The surface this nanobody covers is a mostly helical patch on a bacterial DUF7673 family protein. Arginines project from one helix beside small and nonpolar side chains, with loops at the edges. Structures and binding outcomes here all come from computation, and none is measured.

The target: MSTSDARLAALRRLWTVANGHSGQCKTIAKFLLGLYNGYRFPFDLTDFRTLDHTLFRGCLQVLEQDYRPELEVHDRLGIPGAQFERLAEDWGIRDHSREGAL

The starting nanobody, numbered sequentially along its chain: QVQLAESGGGLVQPGGSLRLSCSASGGSLPIYLMGWYRQAPGKQRELVASILWDDSGITNYADSVKGRFTISRDNVEKRVYLEMNNLKPEDTAVYYCNANIEEAEYWGQGTQVTVSS

At the outset, the binder's Y32 rests on target R13, L33 on R12 and T16, and L52 on T16 and V17. Its CDR3 loop reaches toward the target's N-terminus, while framework residues add contacts alongside. Every substitution is in the binder, and each variant is built on the best design so far, called the reference.

Introduced into the starting design, Y32→F, L33→F and E102→K produce a large predicted loss in binding. The model cannot place this variant reliably. Both CDR1 positions face the target's arginines, where a bulkier F33 may not fit, though the charge reversal in CDR3 could also matter.

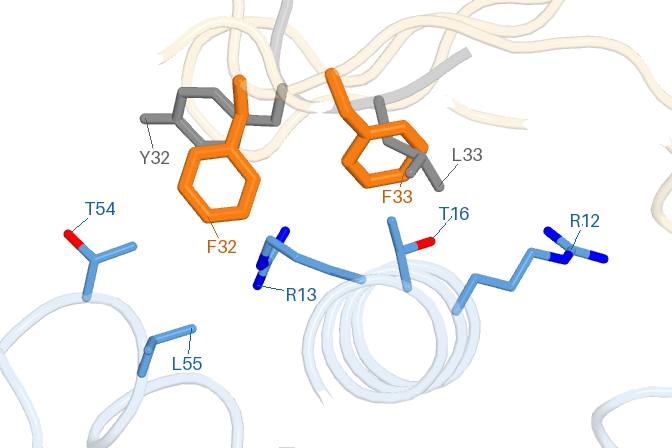
Y32→F and L33→F near target R12, R13 and T16, with old side chains gray, new ones orange and target residues blue. In every panel, a dashed line is a polar contact in that particular model; a bond that most other predictions lack is treated as absent in the text.

For the variant with L33→R, L52→Q and Y106→H, we'd expect binding to be far weaker than the reference's. No dependable complex emerges. Both leucines that covered target T16 become polar, and R33 would bring positive charge close to R12.

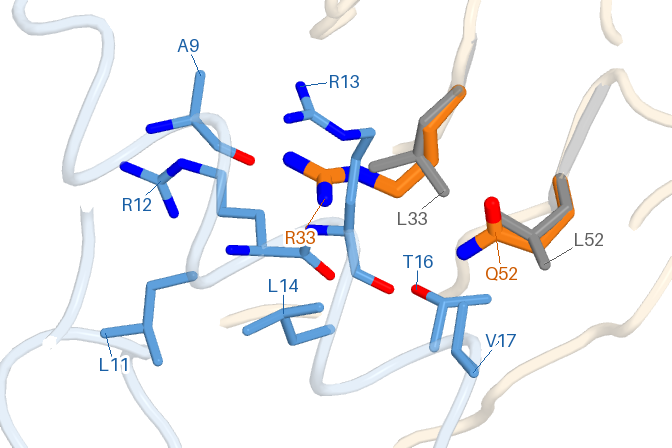
L33→R and L52→Q overlaid on the reference's pose, near target R12, R13, T16 and V17.

Let's talk about L29→S, Y32→E and A104→S. Together they help predicted binding, and this becomes the reference. Where tyrosine simply leaned on target R13, E32 forms a salt bridge. Position 29 still has no steady contact, S104 grazes D5, and the binder's N100 and E105 gain hydrogen bonds to A9 and D5. The new charge pair is the likeliest contributor, though it isn't isolated.

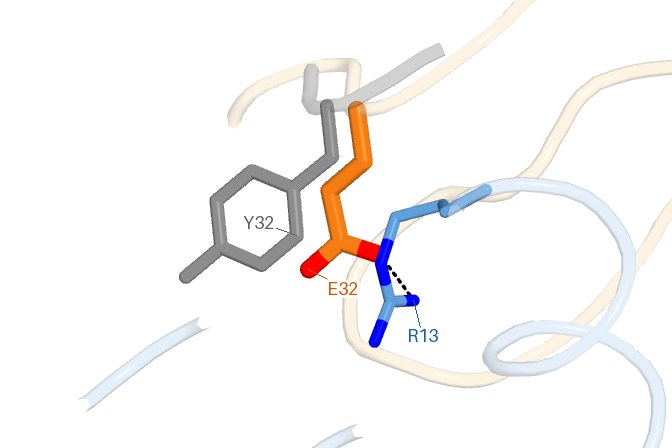
Y32→E beside target R13.

Predicted affinity following S50→Y and L52→Y turns out much lower. In CDR2, S50 hydrogen-bonded to target T16 while L52 lay against it. Two large rings may crowd that spot, but their placement is uncertain.

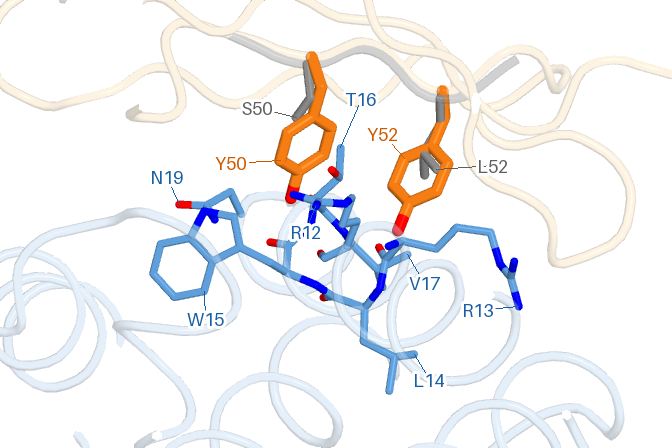
S50→Y and L52→Y overlaid on the reference's pose, around target T16 and V17.

L52→F with S104→I gets a predicted call of far worse. S104 only brushed target D5, so suspicion falls more on the ring replacing leucine over T16 and V17. There is no trustworthy pose to confirm that.

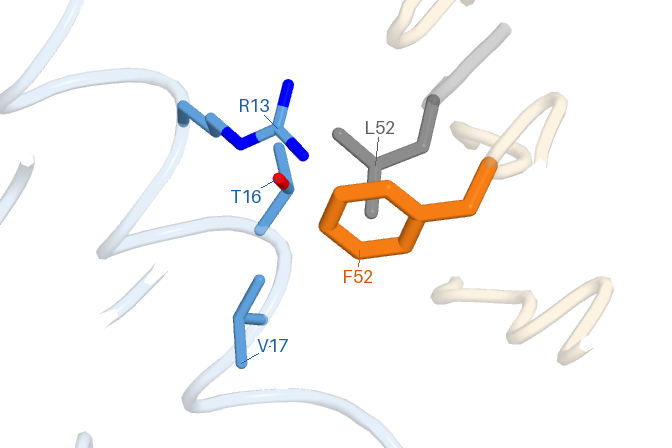
L52→F near target R13, T16 and V17.

Made in the reference, N100→Y and E103→S sharply reduce predicted binding. E103 had only glancing contacts, whereas N100 sat against target A9 and hydrogen-bonded to its backbone. Tyrosine may be too large there, although the binding arrangement is unresolved.

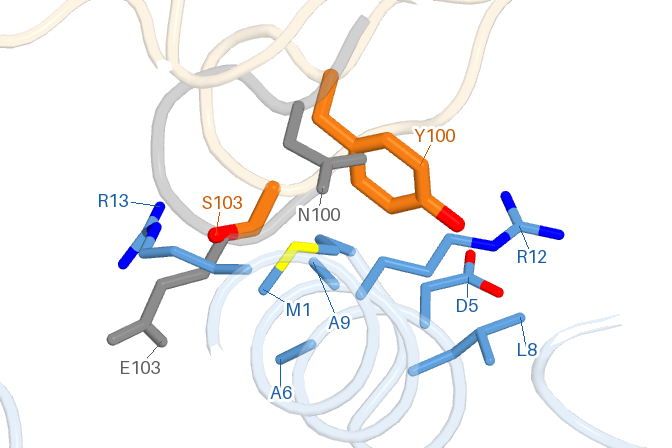
N100→Y and E103→S near target D5, A6, A9 and R12.

With I58→V and S104→E, we'd expect weaker binding. Valine keeps isoleucine's contacts with target T16 and G20. E104 turns from D5 to M1, and the binder's E105 loses its backbone hydrogen bond to D5. An extra acid may sit poorly near that aspartate.

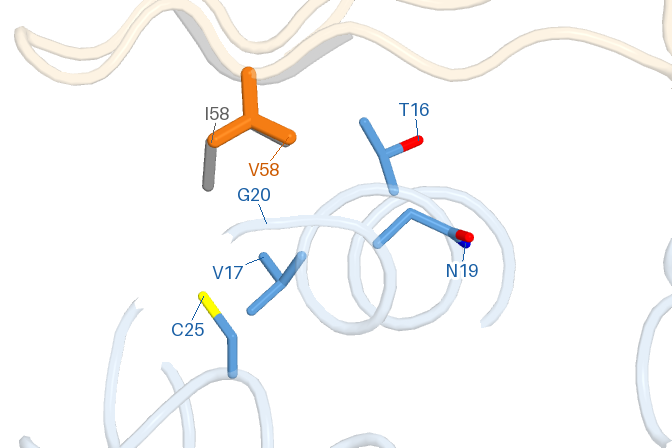
I58→V near target T16 and G20.

Consider E32→R, L52→F and T59→S. They badly hurt predicted binding and leave no credible pose. The salt bridge partner of target R13 becomes a like charge, and a ring again replaces L52. T59 had only skimmed N19.

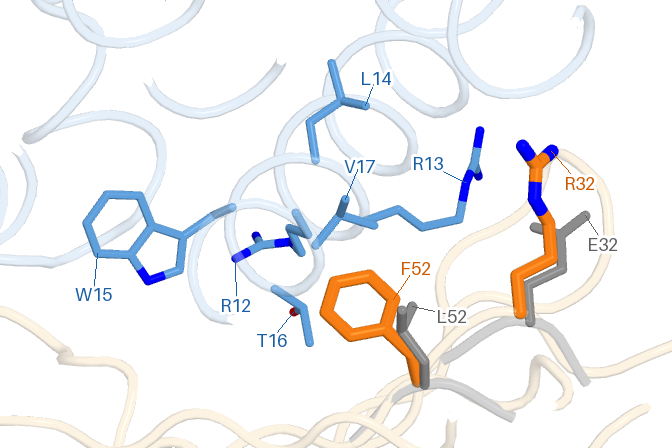
E32→R and L52→F overlaid on the reference's pose, near target R13, T16 and V17.

Modelled affinity after S50→H and I58→N comes out far lower, with the docking unsettled. Both positions touched target T16. Histidine probably needs more room than serine had, and asparagine gives up nonpolar surface over T16 and G20.

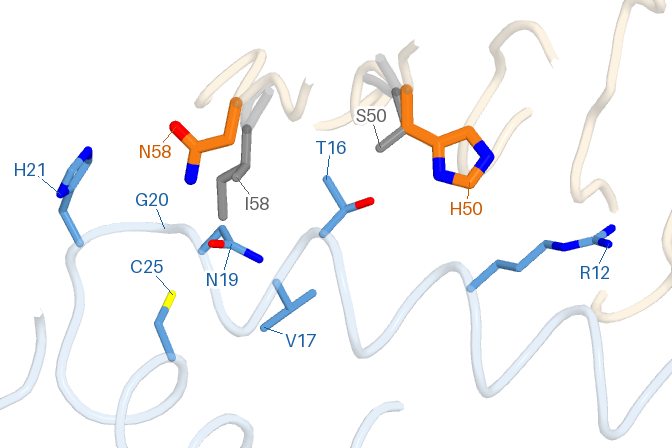
S50→H and I58→N near target T16 and G20.

For L33→S with T59→A, the prediction is far worse. Leucine spanned target R12, R13 and T16, and serine is probably too short and polar to cover them. T59 had little contact to lose, but no reliable structure separates the two effects.

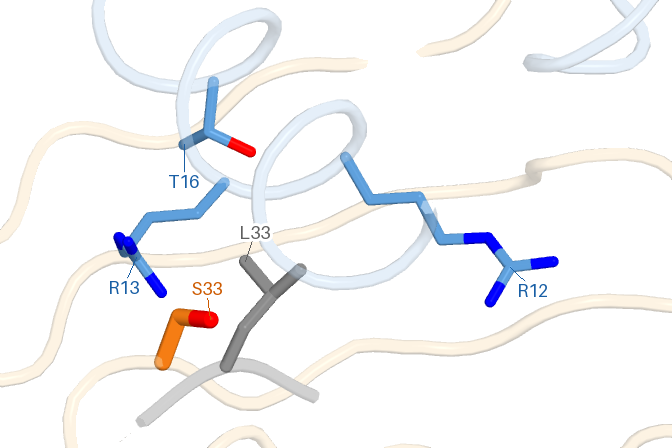
L33→S facing target R12, R13 and T16.

Placed in the reference, E32→D, N100→I and S104→G produce a loss in computed binding. Aspartate keeps the charge but hardly reaches target R13, suggesting that length matters. I100 lies against A9 and R12 without asparagine's hydrogen bond, and G104 has no steady contact. The binder's L33 also slips off R12.

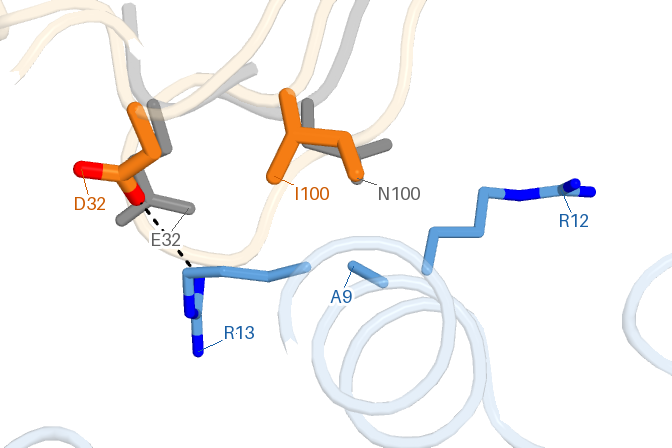
E32→D and N100→I near target A9, R12 and R13.

The variant with L33→P and E103→Q is expected to bind far more weakly, and has no convincing pose. Proline removes the leucine covering target R12, R13 and T16 and may distort CDR1. E103 was only lightly engaged.

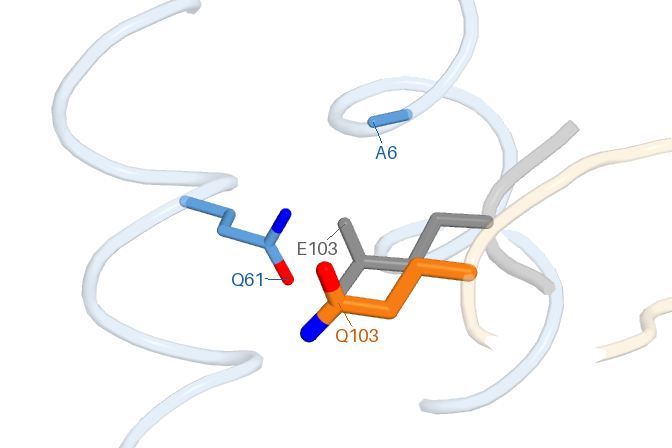
E103→Q near target A6 and Q61.

Now take N100→Y with E105→T. The pair severely hurts predicted binding. It removes the side chain bonded to target A9 and the acid paired with R12. As with the earlier Y100 variant, the model finds no firm placement.

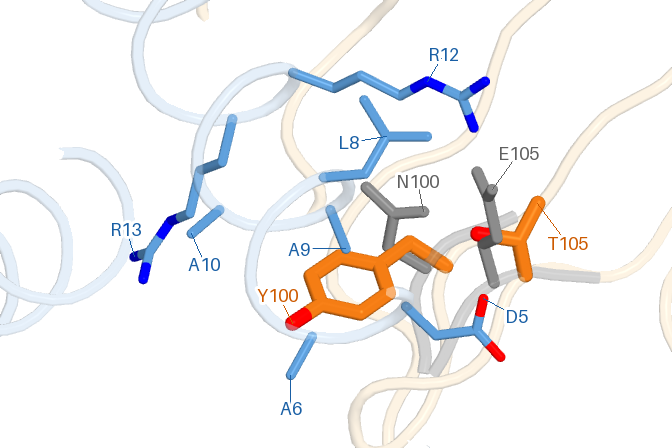
N100→Y and E105→T near target D5, A9 and R12.

Predicted affinity following S50→D, I58→Y and E105→Y is much lower. D50 keeps the hydrogen bond to target T16 and adds a salt bridge to R12. Y58 shifts from T16 toward C25, and Y105 trades its R12 salt bridge for contact along D5, L8, A9 and R12. Meanwhile the binder's L33 leaves T16 and L52 leaves V17, so looser central packing may outweigh the additions.

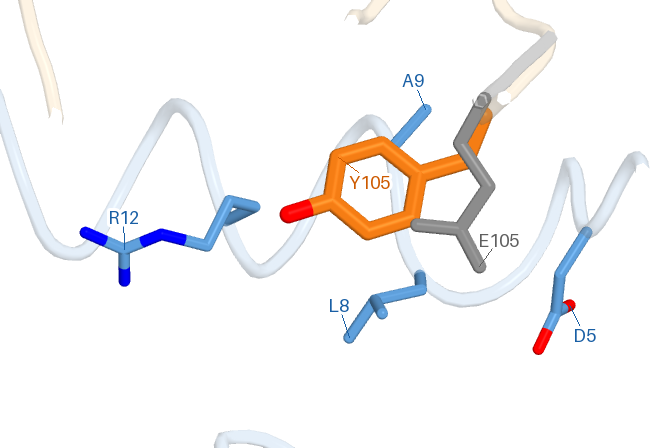
E105→Y beside target D5, L8, A9 and R12.

S50→T with I101→S earns a predicted call of better, making it the new reference. Threonine preserves the hydrogen bond to target T16 while adding just a methyl group. S101 now brushes A9, and the binder's N100 switches its hydrogen bond from A9 to R12. Some packing on R12 and V17 is lost, so the contacts don't clearly explain the gain.

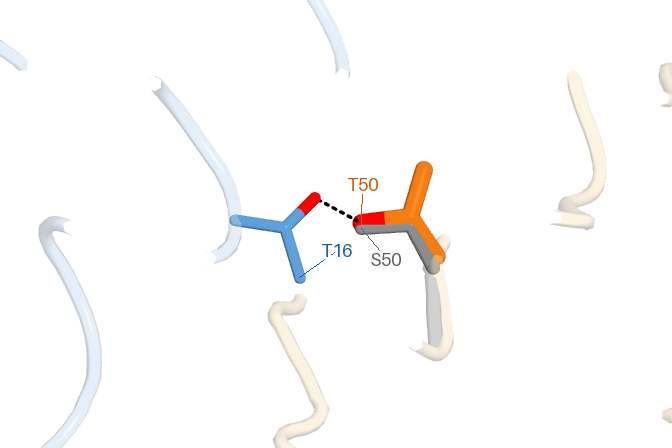
S50→T beside target T16.

Added to this reference, E32→N, L52→I and E105→D cause a large predicted loss in binding. N32 touches target R13 but cannot form a salt bridge, and the binder's N100 loses its bond to R12. I52 retains T16 and picks up V17, while D105 keeps glutamate's contacts. The missing polar interactions are the likelier cost.

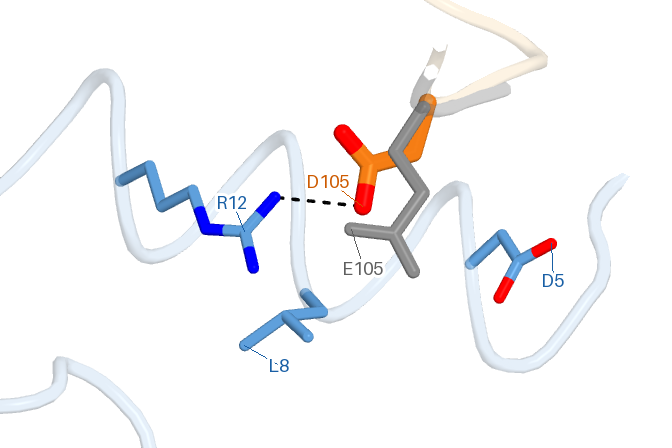
E105→D near target D5, L8 and R12.

For E102→S with E105→Y, we'd expect stronger binding, and the reference moves here. Position 102 stays peripheral. E105 paired with target R12 but also sat close to the negative D5. Tyrosine instead lies against D5 and L8, and the binder's S104 gains a hydrogen bond to D5. Relieving repulsion may repay the lost salt bridge. Y105 also appeared in a much weaker variant, so its companions evidently matter.

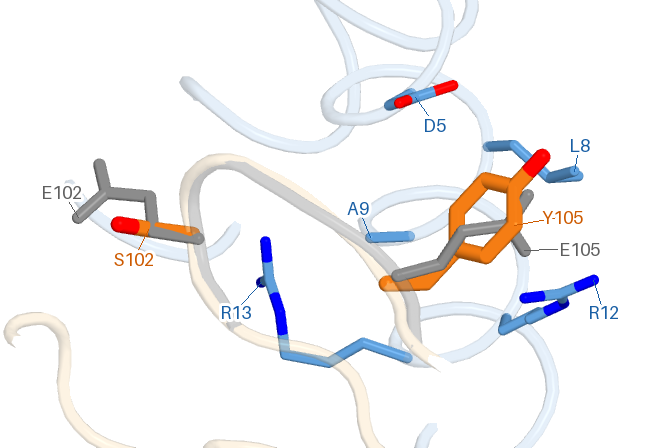
E102→S and E105→Y near target D5, L8, R12 and R13.

Let's look at E32→N and S102→T. They hurt predicted binding. T102 grazes target A6 and Q61 just as serine did, while N32 swaps the R13 salt bridge for a faint touch. That points to the lost charge as the cause.

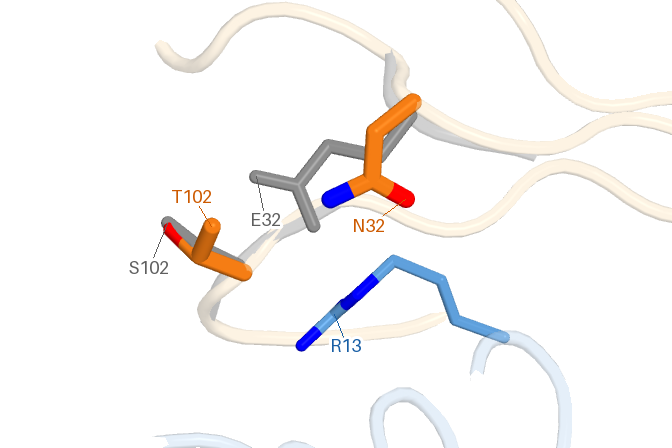
E32→N and S102→T, with target R13.

Computed affinity after L52→V and S102→R ends up far lower. Leucine reached target R13, T16 and V17, but valine reaches only T16. R102 remains peripheral. R13 changes salt bridge partner from the binder's E32 to its D54, and hydrogen bonds to R12 and Q83 disappear. Either the shorter side chain or the added positive charge could be unsettling the interface.

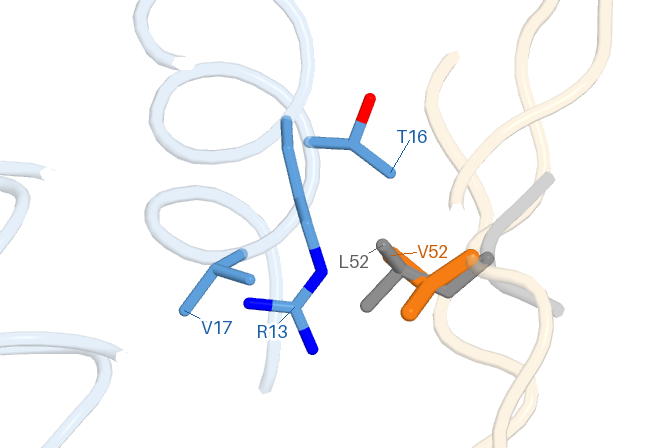
L52→V near target R13, T16 and V17.

The best design overall carries L29→S, Y32→E, S50→T, I101→S, E102→S, A104→S and E105→Y. It is predicted to bind far better than the start, with a confidently modelled interface.

Its sequence: QVQLAESGGGLVQPGGSLRLSCSASGGSSPIELMGWYRQAPGKQRELVATILWDDSGITNYADSVKGRFTISRDNVEKRVYLEMNNLKPEDTAVYYCNANSSESYYWGQGTQVTVSS

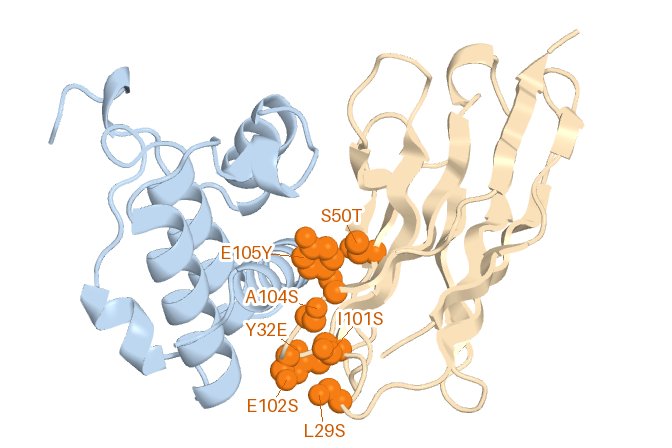
The final complex, with the target pale blue, the binder pale orange and side chains that differ from the start as orange spheres.

The predictions favor a binder that meets target R13 with a long acidic side chain, glutamate at 32, and surrounds T16 with medium-sized aliphatic ones: leucines at 33 and 52 and isoleucine at 58. They favor a small hydroxyl side chain at 50 to bond to T16, and asparagine at 100 beside A9 and R12. Near D5 and L8, the preferred combination is neutral, with serine at 104 and tyrosine at 105.

The framework contacts go untested but persist in the final model: binder Y37 with target R12, L47 with G78 and I79, N60 with N19, and D63 with Q83 and R86.

Since every variant combines substitutions, the cautions are inferences. The predictions disfavor rings at 33, 50, 52, 58 and 100, replacing either central leucine, shortening or neutralizing E32, and adding positive charge near the target's arginines.